Designing a minibinder against a Bacillota FAD-dependent oxidoreductase

This site on an FAD-dependent oxidoreductase from Bacillota mixes aromatic and aliphatic side chains with acidic ones. The chemical problem for a 79-residue minibinder is to cover the greasy surfaces without paying too much for stripping water from the carboxylates beside them. Nothing here is measured: all structures and outcomes are computed predictions.

Target sequence: MTDIIIIGGGPAGMTAALYALRAGKKVLILEKENFGGQIADSPRLENYPSIKEISGLDWASNLYEQISDLGAEFELEDVLNIKKEGNIFKVTTNYGIHESKAVIIANGVRHRRINAKNEDKFLGHGVSYCAICDGAFYKDQEVFLVGDGNTAVQYALLLSNYCTKVHVVTLFDKFFADKIIVDRLLAKENITVRHNFNLVELNGDKELKEITFEDTKTKELTAFKTNALFVAIGQIPDNEKFLPLVELDKGYILTDDEMRTKTPGLFAIGDTRKKTVRQLVTALNDASIAALNAVDLMD

Starting binder, the initial lead: SRELPPEGRELLFKIKKFYLKVPIKQAARRNAAAGRPGPLQLTDEQFKALTERVRKFAPMLPDELAEEVVRRAVEEFNQ

Computed backbone of the complex, before any changes:
């Protein structure tokens, strides 16, 4: 029987596994999409202490191999609900039921929707959420990128190495990203920035051919011809499936300072819980605390 | 055969190693449990699902390349 089930295979989940495995516990990680989570999409991490820079994919791959070598069990399954019966959790997935003594919820967040006309029509046909995955296919072309956070700025810098022009568009009048990478973006000759525009419509035939923005101040519409739109507008939580074992605040799981939910033996860590600062290192801190607290319950 | 820039080739290598490793192991275990042990042979539905997974993480990749990535990952698993 598994000691600890971890829901989510991103940085928080894999770090929790590391600490639980080092404490001699049997760990199963359930991930519905990809191990590594969203950090694997970051072209460059410069904010993890002691490493000057590393790609997000390399960082995630290193951690994956580290916990795999320690005996982590991995399954690609979608968690549908959790129940607690006595001191045993039953985690129901699209494949079956897994049982454990403790559960750590680390399922992160999902991509925020643009809410533009035809938003879903061109996914994979001109619209991409992953510049690392797709940027090279637009070599020597002009591309658009919507977003204003660290991921968006990093995507713009990456795309500027392939593309003749990168048109960065933000909803607000500024970036919400680390100053050092914003300064690099602003220094690039082939990056242009447009603030205060909202993407409202995508058009084309089978492939994307045009995008339309609304100026948030004037409400004027402007259309641009393009075959490529990259999207990095942030994410939202997806935690309703854990009710009633948790409490939610605007979709985020409420915990105490020790990562405990209202249900004994059930923890929540990383971006999915209610917290002020959502960064890589704060997710790893959550993970170590939750894992060691879960271990203490089994003694 | 279609060539990718060096960055695209590195990406495809990482997709095989990082994104396909678990689902391929999972497919092999499920095939064995269904009475099909031995070298992994994907069903048509398994192959389609893995190809769609590759395209999900590299949506601009031509179908033929996505399929080839899956075939190579299975070949490497069976070695």
């Amino acid at each position: 029987m598994t000691d600890i089930i971890i829901i989510g295979g991103g940085p928080a989940g894999m770090t929790a596994a590391l600490y639980a495995l080092r404490a001699g516990k049997k760990v199963l990680i359930l991930e519905k999409e990809n191990f590594g989570g969203q950090i694997a999409d970051s072209p460059r991490l410069e904010n993890y202490p002691s490493i000057k820079e590393i790609s997000g994919l390399d960082w995630a791959s290193n951690l994956y191999e580290q916990i795999s070598d320690l005996g982590a069990e991995f399954e690609l399954e979608d968690v549908l609900n959790i129940k607690k019966e006595g001191n045993i959790f039953k985690v129901t997935t699209n494949y079956g039921i897994h049982e454990s003594k403790a559960v750590i919820i680390a399922n992160g967040v999902r991509h925020r929707r643009i809410n533009a006309k035809n938003e879903d029509k061109f996914l994979g046909h001109g619209v991409s959420y992953c510049a690392i995955c797709d940027g090279a296919f637009y070599k020597d072309q002009e591309v658009f990128l919507v977003g204003d956070g660290n991921t968006a700025v990093q995507y713009a810098l990456l795309l500027s190495n392939y593309c003749t022009k990168v048109h960065v568009v933000t909803l607000f009048d500024k970036f919400f990203a680390d100053k050092i990478i914003v300064d690099r973006l602003l220094a690039k000759e082939n990056i242009t920035v447009r603030h205060n525009f909202n993407l409202v419509e995508l058009n084309g035939d089978k492939e994307l051919k045009e995008i339309t923005f609304e100026d948030t101040k004037t409400k004027e519409l402007t259309a641009f011809k393009t075959n490529a739109l990259f999207v990095a507008i942030g994410q939202i939580p997806d935690n309703e499936k854990f009710l009633p074992l948790v409490e939610l605040d605007k979709g985020y799981i409420l915990t105490d300072d020790e990562m405990r939910t209202k249900t004994p033996g059930l923890f929540a860590i990383g971006d999915t819980r209610k917290k002020t600062v959502r960064q890589l290192v704060t997710a790893l801190n959550d993970a170590s605390i939750a894992a060691l607290n879960a271990v203490d319950l089994m003694d | 055969s279609r060539e990718l820039p060096p960055e695209g080739r590195e990406l495809l290598f990482k997709i095989k190693k990082f994104y396909l490793k678990v689902p391929i192991k999972q497919a092999a275990r499920r095939n064995a449990a269904a009475g099909r042990p031995g070298p992994l042979q994907l069903t048509d539905e398994q192959f389609k699902a893995l190809t769609e997974r590759v395209r999900k993480f590299a949506p601009m990749l031509p179908d033929e390349l996505a399929e080839e990535v899956v075939r190579r990952a299975v070949e490497e698993f069976n070695q």

1. Give me a call on F to K at position 57: keep, cut, or indifferent? Prediction: Keep; binding improves. On the binder's second helix, phenylalanine rests against target N34, whereas lysine forms a salt bridge with target D41. Binder R53 also gains a hydrogen bond to target N34. Pairing with the acid plausibly explains the gain, and this mutant becomes the current lead.

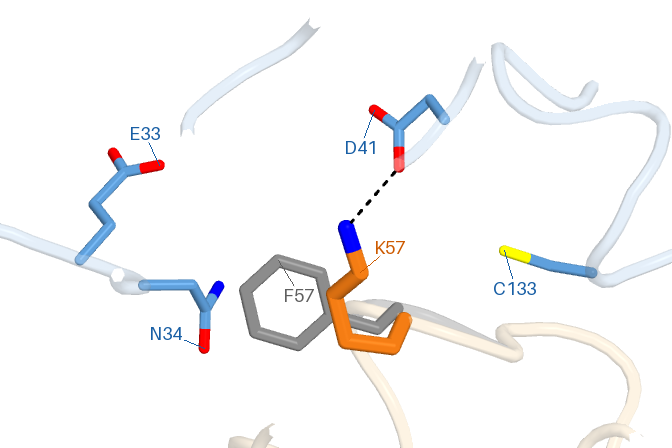
F to K at position 57, with the old side chain gray, the new one orange, and target E33, N34, D41 and C133 blue. These views use one predicted model apiece and draw its polar contacts as dashes; some don't hold up in repeat predictions, and the text doesn't count them.

2. Would M to Q at position 60 leave the binder binding any differently from the current lead? Prediction: No, essentially no differently. This loop methionine lies against target F137 and Y138, while glutamine only grazes target K206. The contacts do not explain why losing that packing costs so little. The lead retains M60.

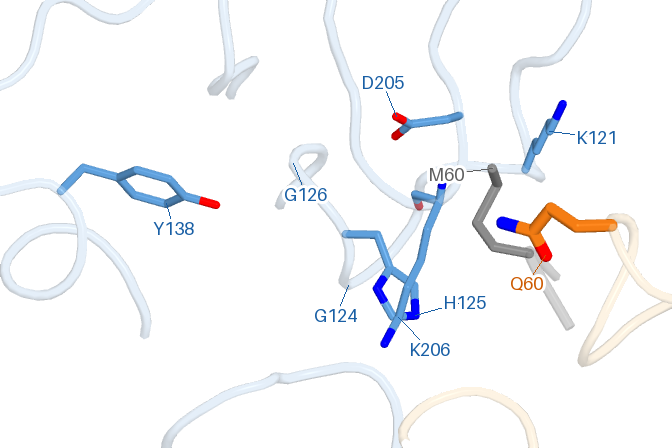
M to Q at position 60, with target G124, Y138 and K206.

3. Can you tell me, please, whether binding gets worse or better with P to S at position 59? Prediction: Most likely neither. Proline in this loop touches target G124 and D134. Serine instead hydrogen-bonds to D134 through both backbone and side chain, apparently an even trade. The lead is unchanged.

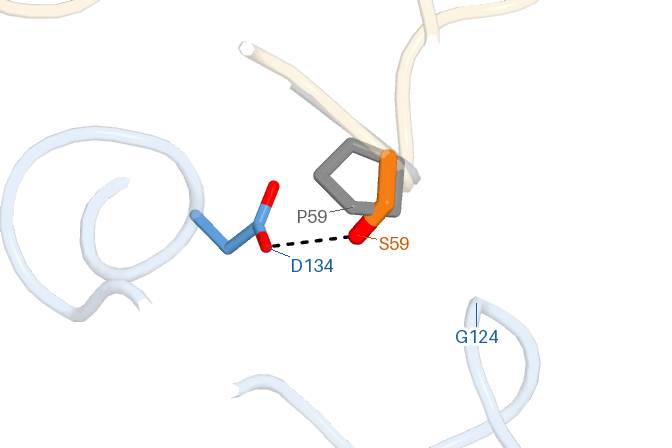
P to S at position 59, with target G124 and D134.

4. I'm worried Q to K at position 26 might hurt binding. Should I be? Prediction: Yes, binding is expected to worsen. From the first helix, glutamine hydrogen-bonds to target E75 and the backbone of target L76. Lysine keeps the backbone bond and forms a salt bridge with E75, but binder R30 loses its bridges to target E75 and E77. Another positive charge may crowd the neighbouring arginines. Q26 stays.

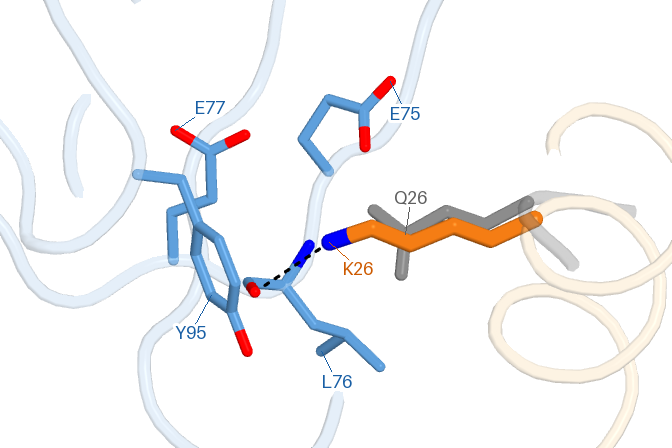
Q to K at position 26, with target E75, L76, E77 and Y95.

5. May I ask whether the mutant with R to V at position 29 binds less or more avidly than the current lead? Prediction: Less avidly. This first-helix arginine pairs with target E75, while the short, uncharged valine makes no lasting contact. Salt bridges from binder K21 to target E65 and binder R30 to target E75 also disappear. Lost charge pairing is the likely cost, and R29 stays.

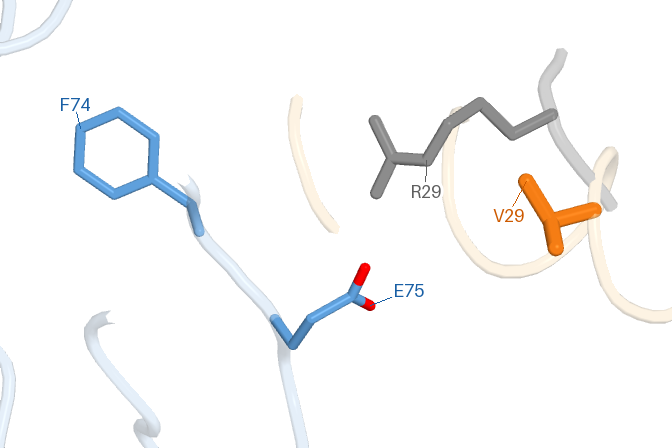
R to V at position 29, with target F74 and E75.

6. Is this a worse binder than the current lead after Q to F at position 26? Prediction: Yes, it binds far worse. Phenylalanine's ring cannot reproduce glutamine's hydrogen bonds to target E75 and L76. The mutant cannot be placed reliably on the target, so its contacts are unknown. Together with the lysine result, this suggests a preference for a neutral, polar side chain. The mutation is dropped.

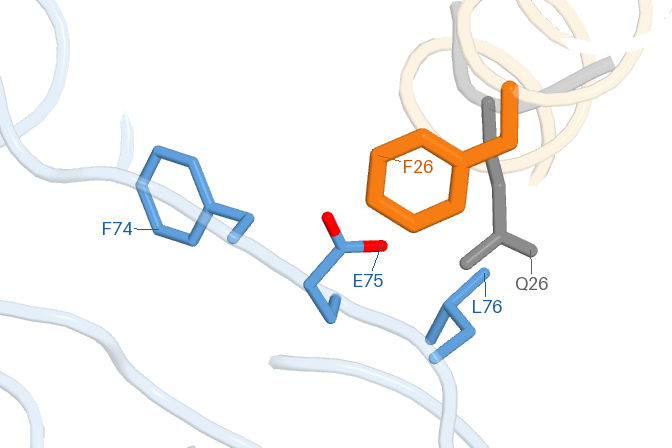
Q to F at position 26, with target F74, E75 and L76.

7. What's your call on R to H at position 2: keep, cut, or indifferent? Prediction: Indifferent; binding is flat. Neither residue holds a contact with the target from the binder's N-terminal loop, which probably explains the tolerance. The lead keeps R2.

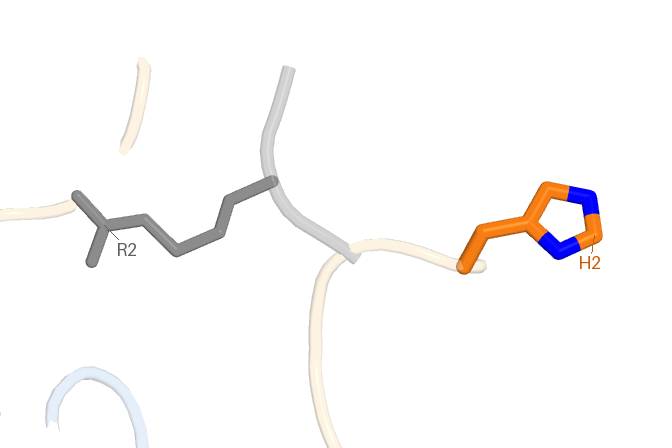
R to H at position 2, with the old binder overlaid on the new pose and no target residue near enough to draw.

8. Would Y to V at position 19 make the binder bind any differently from the current lead? Prediction: No, much the same. Tyrosine on the first helix meets target N34, A40 and L57, while valine has no regular partner. The binder shifts, and among other changes its K17 replaces its K21 in pairing with target E65. The rearrangement may offset the lost packing. The mutation is not carried forward.

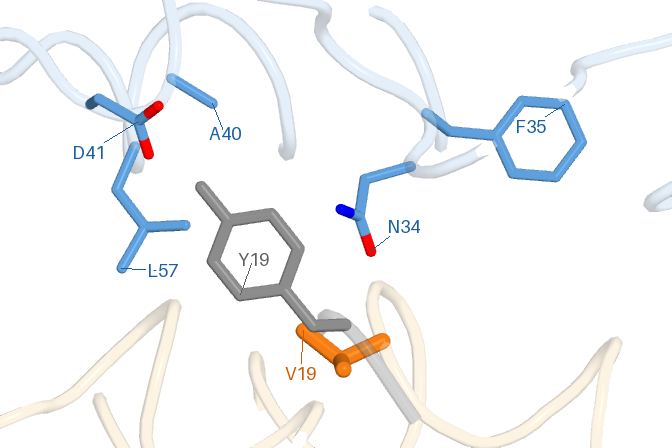
Y to V at position 19, with target N34, A40, D41 and L57.

9. Can you tell me whether L to F at position 11 makes binding worse or better? Prediction: Neither, most likely. This first-helix leucine touches target C133, and the larger ring reaches target I132 as well. Meanwhile, binder P59 and M60 lose packing with target D134 and Y138, respectively, perhaps cancelling the gain. L11 remains.

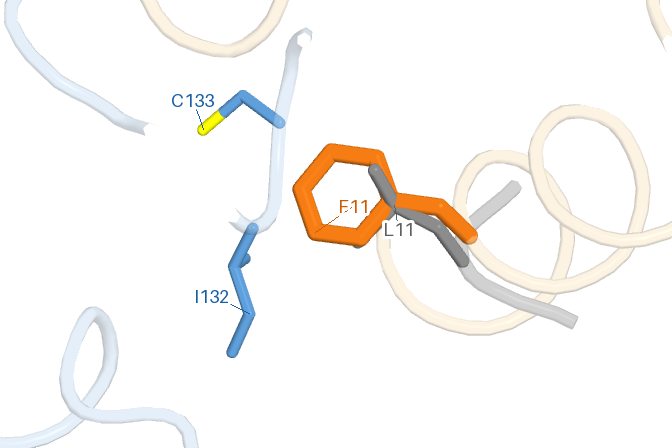
L to F at position 11, with target I132 and C133.

10. I'm worried that K to A at position 14, together with R to D at position 30, might damage binding. Should I be? Prediction: Yes, binding should worsen. In the lead's first helix, K14 lies against target L57 and pairs with D58, while R30 bridges target E75 and E77 and touches Y95. The mutant has no dependable modelled pose. Alanine removes a positive charge and aspartate may repel the target's acids, but neither can be blamed alone. Both are discarded.

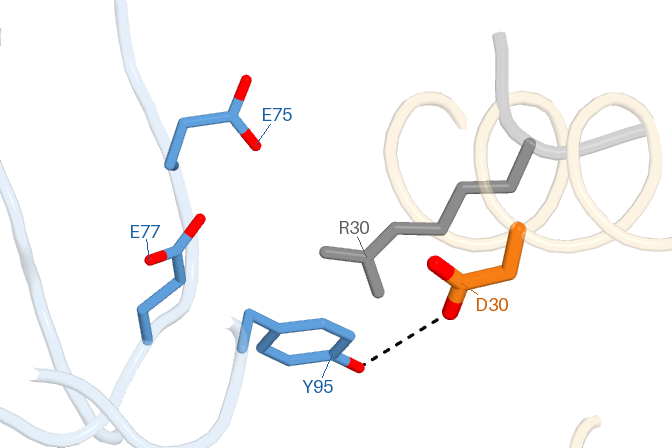
R to D at position 30, with target E75, E77 and Y95.

11. May I ask whether K to M at position 16 makes the binder less or more avid than the current lead? Prediction: More avid. The first-helix lysine has no steady partner, and methionine only brushes target C133. The benefit may be indirect: binder I15 now packs against target L57 and I132, and binder L4 against target A136. This seems to outweigh binder Y19 leaving target L57 and binder R30 losing both salt bridges. M16 joins K57 in the new lead.

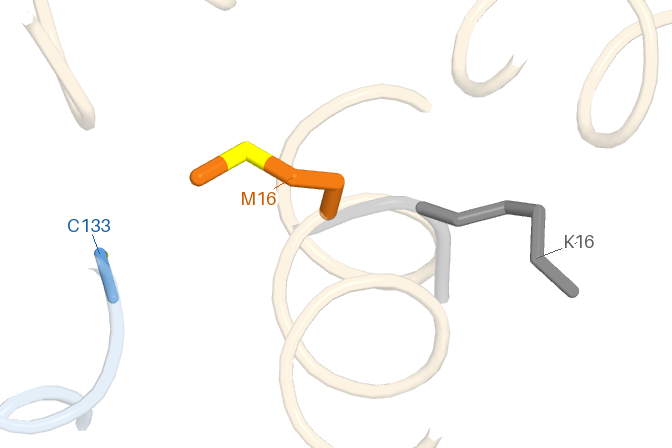
K to M at position 16, with target C133 and the old binder overlaid on the new pose.

12. Is the binder worse than the current lead after K to F at position 57? Prediction: Yes, it binds worse. Restoring phenylalanine trades lysine's salt bridge with target D41 and contact with C133 for packing against N34. Binder P59 also loses touch with target L123. The reversal agrees with the first mutant and supports a role for the charge pair. K57 stays.

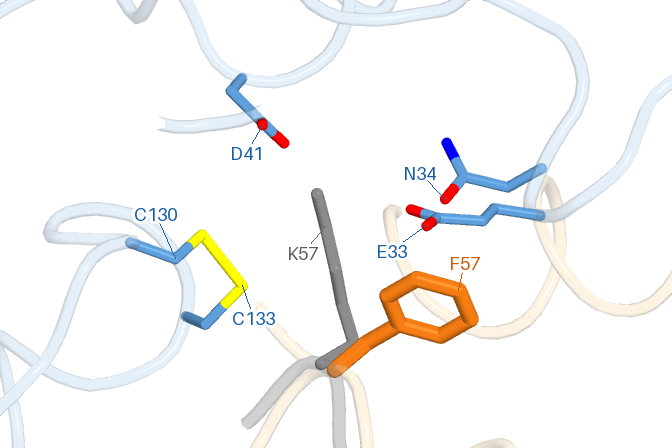
K to F at position 57, with target N34, D41, C130 and C133.

13. Give me a call on P to Q at position 23: keep, cut, or indifferent? Prediction: Indifferent; binding holds level. Both residues rest against target L76 from the first helix, so this contact does not seem to need proline's ring. The lead keeps P23.

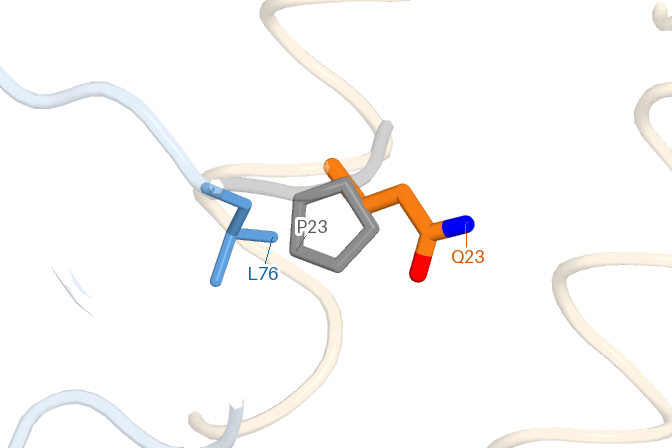
P to Q at position 23, with target L76.

14. Would Y to N at position 19, combined with P to S at position 59, leave the binder binding any differently from the current lead? Prediction: Yes, more strongly. Tyrosine's packing against target N34 and A40 and its hydrogen bond to D41 give way to an asparagine hydrogen bond with N34. In the loop, serine keeps proline's contact with target L123, loses G124, and hydrogen-bonds to D134 through backbone and side chain. The backbone of binder M60 also bonds to D134, while binder I15 and V22 gain contacts with target C133 and E75, respectively. Better satisfying D134 may help, but serine alone is neutral in an earlier lead and asparagine is never tried alone, so the credit belongs to the pair. Both are carried forward.

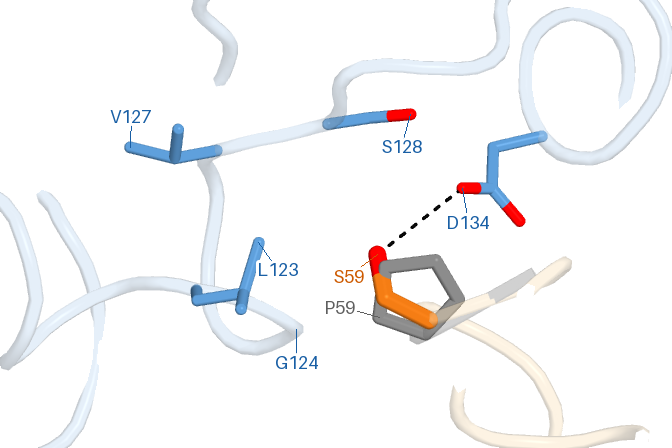
P to S at position 59, with target L123, G124, V127 and D134.

15. Can you tell me, please, whether binding gets worse or better with L to V at position 61? Prediction: Better, most likely. Both loop residues sit against target F137, and binder N19 loses its hydrogen bond to target N34. The smaller, beta-branched valine might suit the loop's shape, but the contacts do not explain the gain. This mutant becomes the lead.

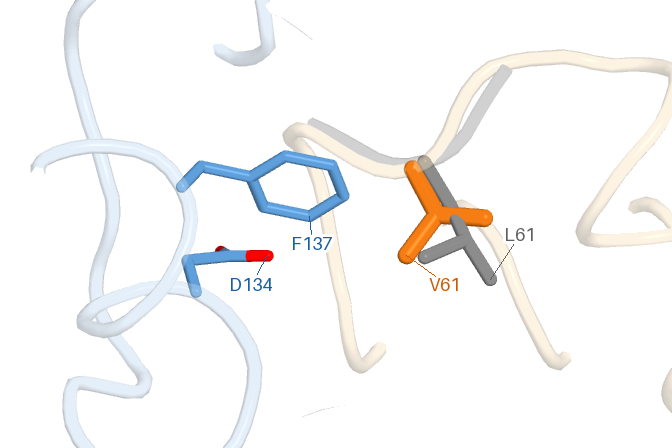
L to V at position 61, with target D134 and F137.

The best design overall is this last lead, carrying K to M at position 16, Y to N at position 19, F to K at position 57, P to S at position 59 and L to V at position 61. It is predicted to bind far better than the starting binder, with a confidently modelled interface.

Final sequence: SRELPPEGRELLFKIMKFNLKVPIKQAARRNAAAGRPGPLQLTDEQFKALTERVRKKASMVPDELAEEVVRRAVEEFNQ

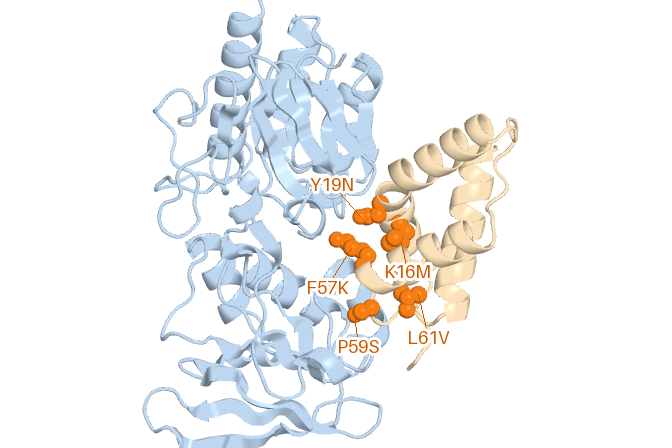
The whole final complex, with the target pale blue, the binder pale orange, and side chains that differ from the start as orange spheres.

What does this target want from a binder? The predictions favor a first helix with a hydrophobic centre and polar flanks. In the model, binder F18 and V22 cover the patch around target F35 and Y64, though neither is tested by mutation, and binder I15 meets target L57, I132 and C133. Beside them, binder K14, K21 and R29 pair with target D58, E65 and E75, respectively, and a neutral amide at position 26 supplies hydrogen bonds. Methionine is favored over lysine at position 16 despite little direct contact.

Further along the binder, the predictions favor lysine at position 57 opposite target D41, followed by a loop that offers hydrogen bonds to target D134 and sets V61 against target F137. Serine at position 59 is favored in combination with asparagine at position 19. Binder positions 2, 11, 23 and 60 tolerate the substitutions tried. The predictions argue against lysine and especially phenylalanine at position 26, valine at position 29, phenylalanine at position 57, and alanine at position 14 combined with aspartate at position 30.